Single-residue substitutions in a 70-residue minibinder against a Thermoanaerobacteraceae methyltransferase

The target was a type 11 methyltransferase from Thermoanaerobacteraceae; the chain used may be one domain of the full protein. Every structure and every binding outcome reported here was computed from modeled complexes of the two chains, and nothing was measured.

Target sequence: MNYIEYFDSIAGEWDEIRKKYFDDDIRNIAIERSNIKNKGGLIVADIGTGSGFMALELSKYAREVVGIDVSDEMLKYAKQTAENAGINNIIFLKGSMEQIPIIDDSIDVVFSNMVLHHVENPFKGIMEIHRILKPGGMLIITDVMKHSSEWARFEMYDRWLGFNLEDIEKWLIHSNFKEILVKETGLYATAKSSKGEIAKTGIFIAKGIKE

Starting binder sequence: MKKATPEEIENLYRKIRLLLELFGNGKEVSEDPKVSVEEILEQYEEYKERGSGISEELAELAEKLKEKLK

A model of the two together, with the target as the first chain:
């Protein structure tokens, strides 16, 4: 089973699983860092939207939200959740971070929350985000810091056991982002293995501007 | 079934217009998002079948989006 098949299989349960894994405050931190509440008329993208955790909150502040995910079942659930909430300014598209189905220079702000550690080539994904951003556009990443819980590869289908912040910074630099910030949030992701092992992992936030 | 409201029509119009902007002129839509685009076009056809107030502009945008699917 691969991570797409895994997330397809748990889509109906993901909101409950996610709440145990990371705090809702992570999206507040991301939104505050992006400053989108103080701007009008923005088109924003949520790459790896999952059940719509970020996208639904972004819809309160953005003119339009584009939620992108590789999982058909996650997108189906996210659409249902948005419909049930009366939210009408989100478009959900199937796509991957490494090949985003969006034209160059079209998005004001891109968010990536808790998806980068599932991406085979994070650098390629970050370059794709730079491509779709408008000049002056912003990337916000929130994800897990480097850890050693190997069971996450097999039980959560993680490709990366988190990231050290220097590597994130290098990838942003090499993707031609400017005004780069990479720091710890003070929040944690907490997961429990099938054998009862507990991993408590710091969450980082990264920001970059496309010139 | 009852007609789509003016608000529902406006929302569909904005979605179709945005999709055309995001895919760009002259390019075919890649395979990944085609199912998502087809769902939006199905909603358009449903509203039309219900006798909803579809403007000429919306109908033109919907035809352009269909051409992206080939």

In the starting model, the binder lay across a patch of the target built largely from strand residues Glu64, Val66, Ile91, Leu93 and Lys94. Helix residue Lys79 and loop residues Asn88, Gly95, Pro101 and Ile103 bordered it. The patch was therefore greasy in the middle, with charged and polar groups around it. The binder's first helix supplied Leu18, Leu19 and Leu22 to the greasy part, with Leu18 and Leu19 both against Ile91. Lys15 also lay against Ile91, and Glu7 hydrogen-bonded to Asn88. The loop that followed placed Asp32 against Lys94 and Gly95. On the second helix, Pro33 met Pro101, Ser36 met Leu93 and hydrogen-bonded to the backbone of Lys94, and Glu39 formed a salt bridge with Lys79. Substitutions were then made one at a time, each in the best design available at that point, called here the current lead.

The first step placed lysine in place of Glu21, on the first helix of the binder. Glu21 sat at the margin of the interface, with only a glancing approach to the target's Ile103. Scoring this substitution suggested unchanged binding to the target, and the starting design remained the current lead. The modeled lysine came near Ile43 and Ile103 of the target, but only lightly. Reversing the charge probably mattered little because neither side chain was firmly engaged.

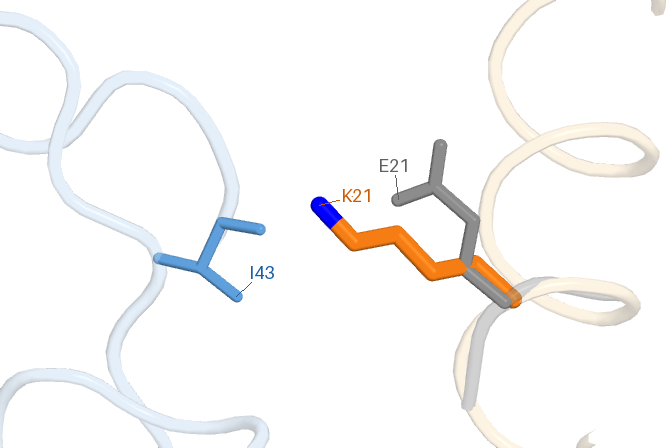
Close-up of lysine in place of Glu21, with the old side chain in gray, the new one in orange and the target's Ile43 in blue. Dashes in these pictures mark polar contacts in a single prediction; the text goes by what most predictions agree on, which may be fewer bonds.

The second step placed phenylalanine in place of Leu18, in the middle of the first helix, where the leucine had lain against the target's Glu64 and Ile91. Carrying this substitution, the binder was predicted to attach to the target more firmly, and the new design became the current lead. Phe18 reached Ile43, Glu64, Val65, Val66 and Ile91. Elsewhere, the binder's Arg14 now lay against Glu64 and Asn89, and its Glu21 formed a salt bridge with the target's Arg63. The larger nonpolar ring likely covered more of the greasy strand surface than leucine had, although the added contacts nearby may have contributed.

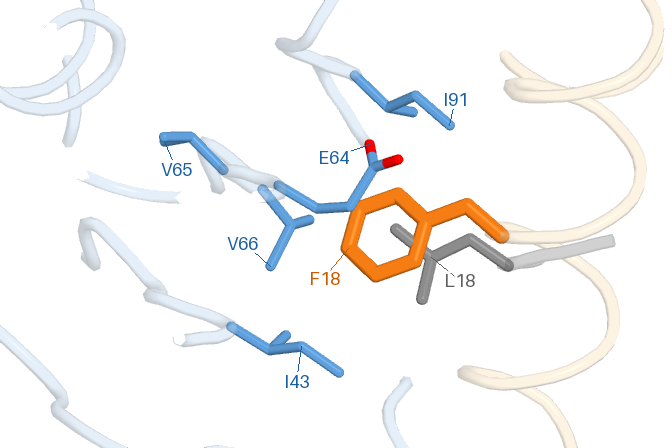
Close-up of phenylalanine in place of Leu18, with the target's Ile43, Glu64, Val65, Val66 and Ile91.

The third step placed valine in place of Ile9, near the start of the first helix. Ile9 had no lasting contact with the target. Carrying this substitution, the complex was predicted to be as stable as the current lead, which was kept. Valine made no lasting contact either. The exchange removed a single methylene group from a side chain away from the interface, which is consistent with the absence of any predicted effect.

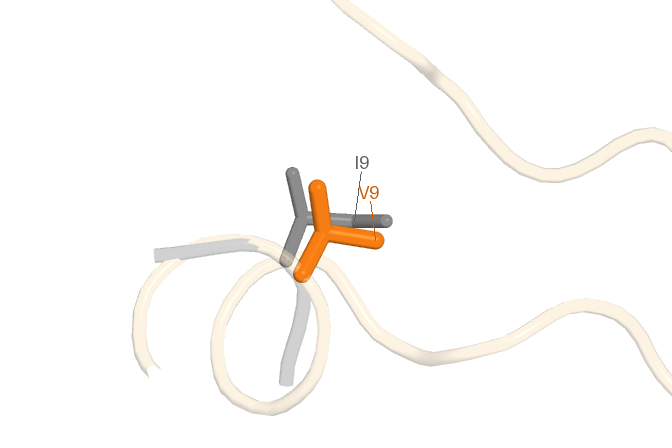
Close-up of valine in place of Ile9, with no target residue near enough to be drawn.

The fourth step placed methionine in place of Phe23, close to the end of the first helix, where the aromatic ring had rested against the target's Leu93. Once this substitution was introduced, the predicted interaction between binder and target weakened, and the current lead was retained. Methionine no longer met Leu93 and only grazed Ile103. Leu22 of the binder gained a contact with Ile91, while Val35 lost one with Lys94. Methionine is nonpolar but lacks a ring, so the loss of the aromatic contact with Leu93 was a plausible reason.

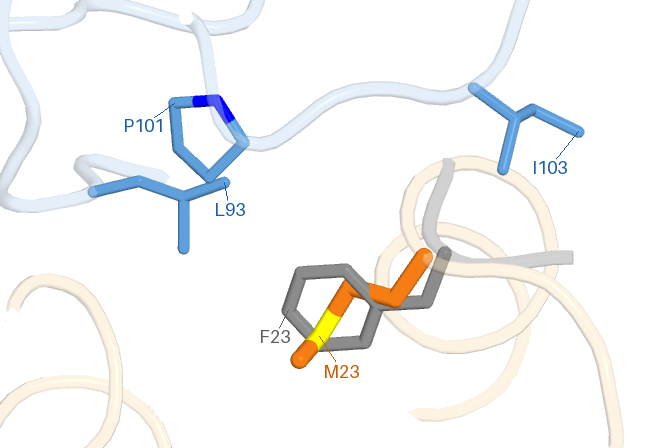
Close-up of methionine in place of Phe23, with the target's Leu93, Pro101 and Ile103.

The fifth step returned to the same position with tryptophan in place of Phe23, which again began in contact with the target's Leu93. It was through this substitution that the binder was modified, and its predicted affinity for the target fell sharply; the current lead did not change. The tryptophan made only slight contact with Pro101 and Ile103, and the binder's Val35 again lost its contact with Lys94. Tryptophan is aromatic but larger than phenylalanine, which suggests that the space beside Leu93 suited a ring of phenylalanine's size.

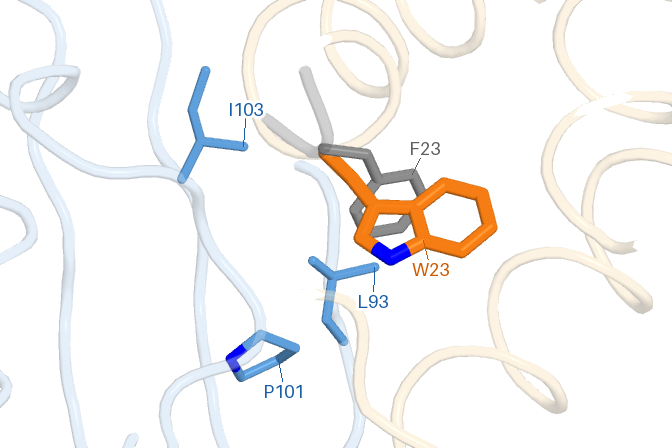
Close-up of tryptophan in place of Phe23, with the target's Leu93, Pro101 and Ile103.

The sixth step placed aspartate in place of Ser36, on the second helix. Ser36 had lain against the target's Leu93 and hydrogen-bonded through its side chain to the backbone of Lys94. In the event of this substitution, affinity for the target was predicted to increase, and the design became the current lead. Asp36 kept both of those interactions and added a salt bridge with the target's Lys79. Pro33 of the binder also gained a contact with Leu93, whereas Arg14 lost its contact with Asn89 and Val35 its contact with Lys94. The likely benefit was a negative charge placed beside a lysine without giving up what serine had provided.

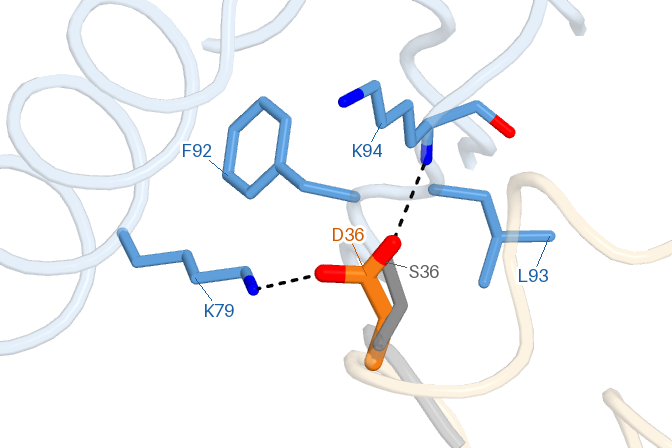
Close-up of aspartate in place of Ser36, with the target's Lys79, Phe92, Leu93 and Lys94.

The seventh step placed leucine in place of Asn25, in the loop between the binder's two helices, where the asparagine had only brushed the target's Ile103. Scoring this substitution suggested much poorer binding to the target, so the current lead stood. Leucine made no lasting contact of its own. Losses also appeared at other binder residues: Phe18 from Val65, Asp32 from Lys94 and Pro33 from Leu93. A bulky nonpolar side chain may have suited this loop poorly, with the damage showing mainly in its neighbors.

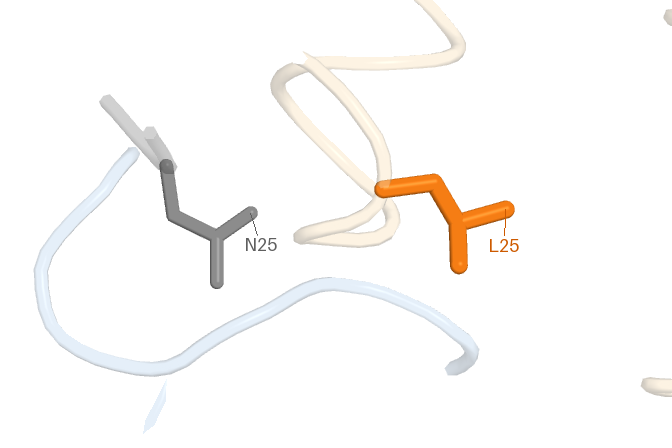
Close-up of leucine in place of Asn25, with the old binder laid onto the new pose and no target residue near enough to be drawn.

The eighth step placed lysine in place of Val35, on the second helix. In the current lead, Val35 had no lasting contact with the target. Carrying this substitution, the binder was predicted to attach to the target more firmly, and the design became the current lead. Lys35 did not make a lasting contact either; the one recorded gain was Asp32 of the binder against the target's Gly95. The contacts do not fully explain the improvement.

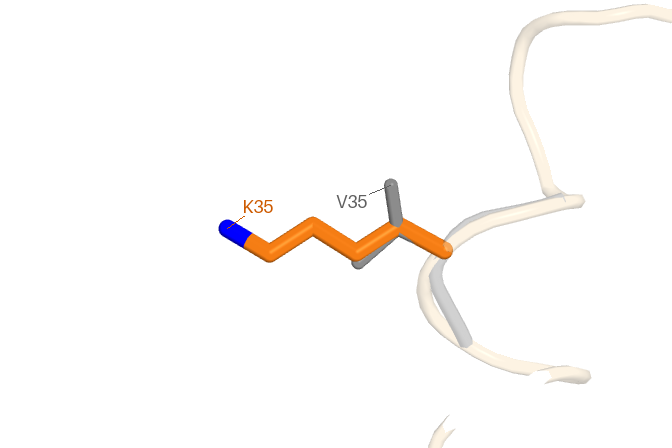
Close-up of lysine in place of Val35, with no target residue near enough to be drawn.

The ninth step placed arginine in place of Phe23, whose ring still rested against the target's Leu93. Carrying this substitution, the complex was predicted to be far less stable than the current lead, which was kept. The model did not settle the arginine in a dependable position, so its contacts could not be read. Replacing a nonpolar ring with a charged side chain beside a leucine was nevertheless a likely cause.

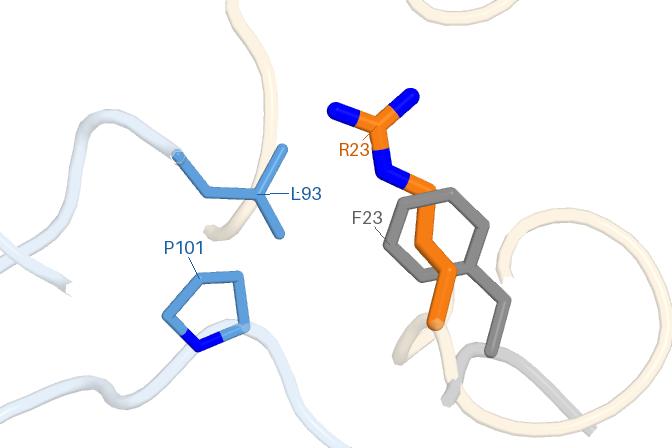
Close-up of arginine in place of Phe23, with the target's Leu93 and Pro101.

The tenth step placed glutamine in place of Glu39, on the second helix, where the glutamate had formed a salt bridge with the target's Lys79. Once this substitution was introduced, the predicted interaction between binder and target persisted essentially unaltered, and the current lead stayed in place. Glutamine hydrogen-bonded to Lys79 instead. The lost charge may have mattered little because a polar link remained and the binder's Asp36 also paired with that lysine.

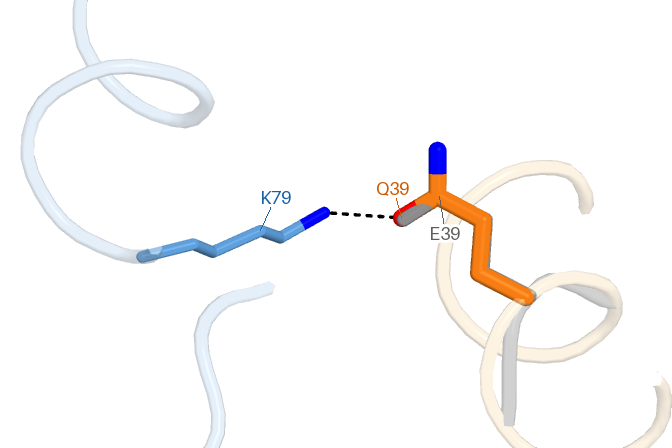
Close-up of glutamine in place of Glu39, with the target's Lys79.

The eleventh step placed alanine in place of Asp32, in the loop just before the second helix. Asp32 had rested against Lys94 and Gly95 of the target. It was through this substitution that the binder was modified, and its predicted affinity for the target fell steeply; the current lead was retained. The binder shifted in the model, leaving Ala32 with only a faint approach to the target's Arg63. Alanine removed a negative charge that had sat near Lys94, which probably helped to hold the binder in place.

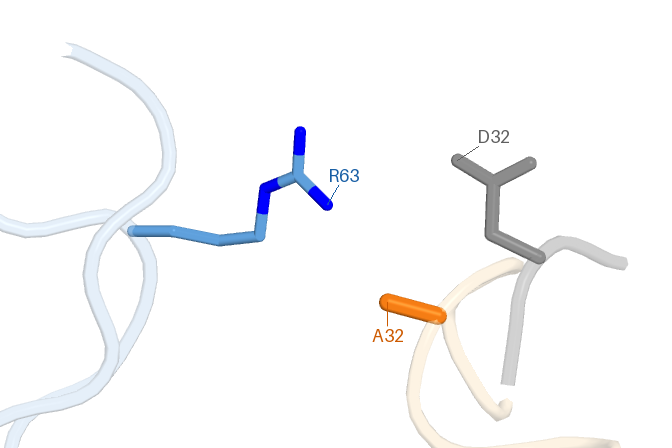
Close-up of alanine in place of Asp32, with the old binder laid onto the new pose and the target's Arg63.

The twelfth step placed phenylalanine in place of Leu19, on the first helix, where the leucine had lain against the target's Ile91 and Leu93. In the event of this substitution, affinity for the target was predicted to decrease greatly, and the current lead was unchanged. Phe19 touched the same two residues, but the binder's Arg14 lost its side-chain hydrogen bond to the backbone of Arg63. The ring was perhaps too bulky for this position, though the contacts account for the size of the loss only in part.

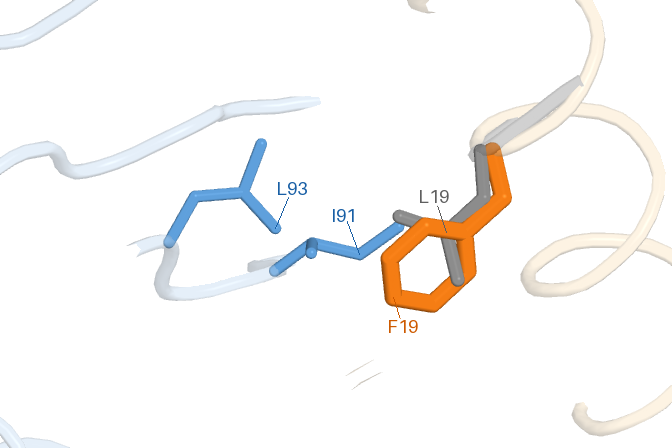
Close-up of phenylalanine in place of Leu19, with the target's Ile91 and Leu93.

The thirteenth step placed alanine in place of Tyr13, a first-helix residue with no lasting contact with the target. Scoring this substitution suggested unchanged binding to the target, and the current lead was kept. Alanine made no lasting contact, and the salt bridge between the binder's Glu21 and the target's Arg63 disappeared. That link therefore seemed to contribute little on its own to the prediction.

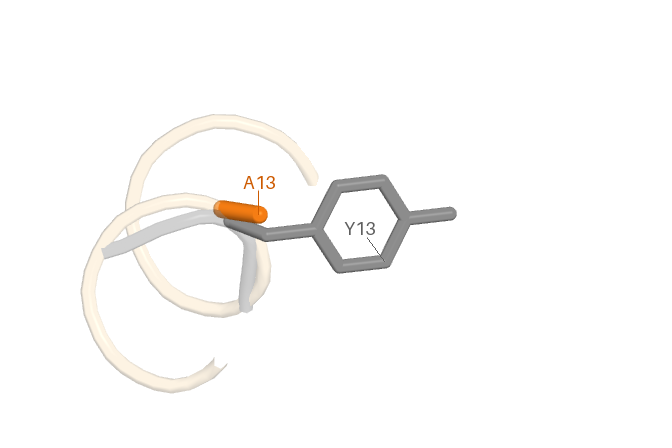
Close-up of alanine in place of Tyr13, with no target residue near enough to be drawn.

The fourteenth step placed valine in place of Gln43, on the second helix and without lasting contact with the target. Carrying this substitution, the binder was predicted to attach to the target with equal firmness, so the current lead stood. Valine also stayed clear of the target, in keeping with a position outside the interface.

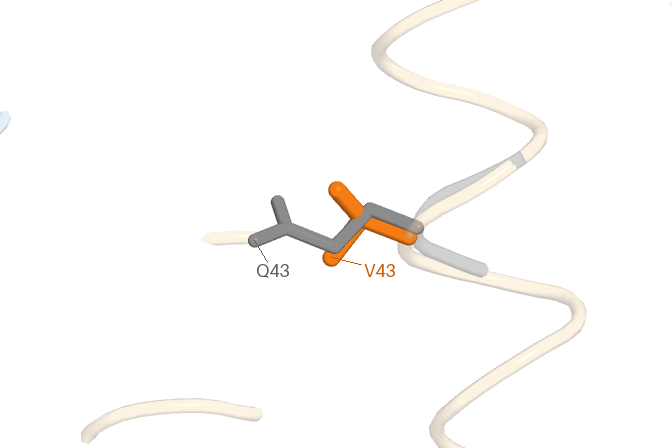
Close-up of valine in place of Gln43, with no target residue near enough to be drawn.

The fifteenth step again placed valine in place of Ile9, now in a lead that carried Phe18, Lys35 and Asp36. Ile9 still had no lasting contact with the target. Carrying this substitution, the complex was predicted to be as stable as the current lead, which was not replaced. Valine remained out of contact, and the small change in size again appeared to be tolerated.

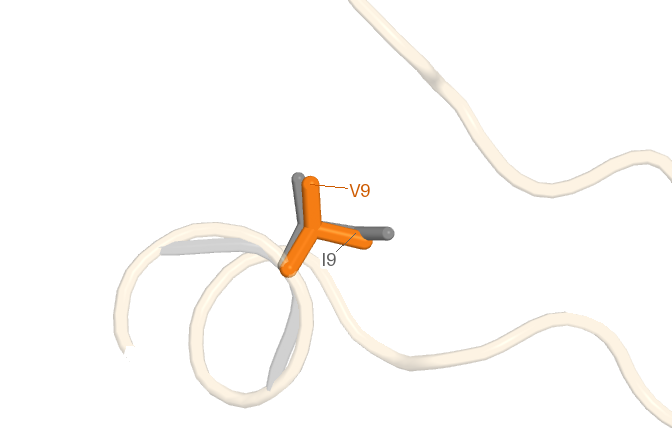
Close-up of valine in place of Ile9, with no target residue near enough to be drawn.

The best design overall was the one reached at the eighth step, with phenylalanine in place of Leu18, aspartate in place of Ser36 and lysine in place of Val35. It was predicted to bind far better than the starting design.

Best binder sequence: MKKATPEEIENLYRKIRFLLELFGNGKEVSEDPKKDVEEILEQYEEYKERGSGISEELAELAEKLKEKLK

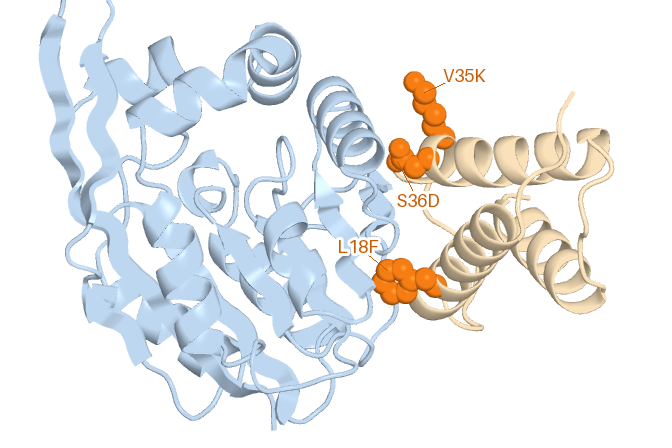
The whole complex of the best design, with the target in pale blue, the binder in pale orange and the side chains that differ from the start as orange spheres.

Taken together, the predictions favored a binder that matched the target's greasy strands with nonpolar side chains of particular sizes. Position 18 favored phenylalanine over leucine, against Ile43, Val65, Val66 and Ile91. Position 19 favored leucine over phenylalanine, against Ile91 and Leu93. Position 23 favored phenylalanine, since methionine, tryptophan and arginine all scored worse beside Leu93. Around this core, the target's lysines called for acidic partners. Aspartate at position 36 served Lys79 and the backbone of Lys94, and aspartate at position 32 was needed near Lys94. At position 39, facing Lys79, glutamate and glutamine were predicted to do equally well. Lysine at position 35 was favored for reasons the contacts leave open. Positions 9, 13 and 43 tolerated the changes tried, as did position 21 in the starting design. The substitutions to avoid were leucine at loop position 25, loss of the acid at position 32, and any of the tested replacements for Phe23.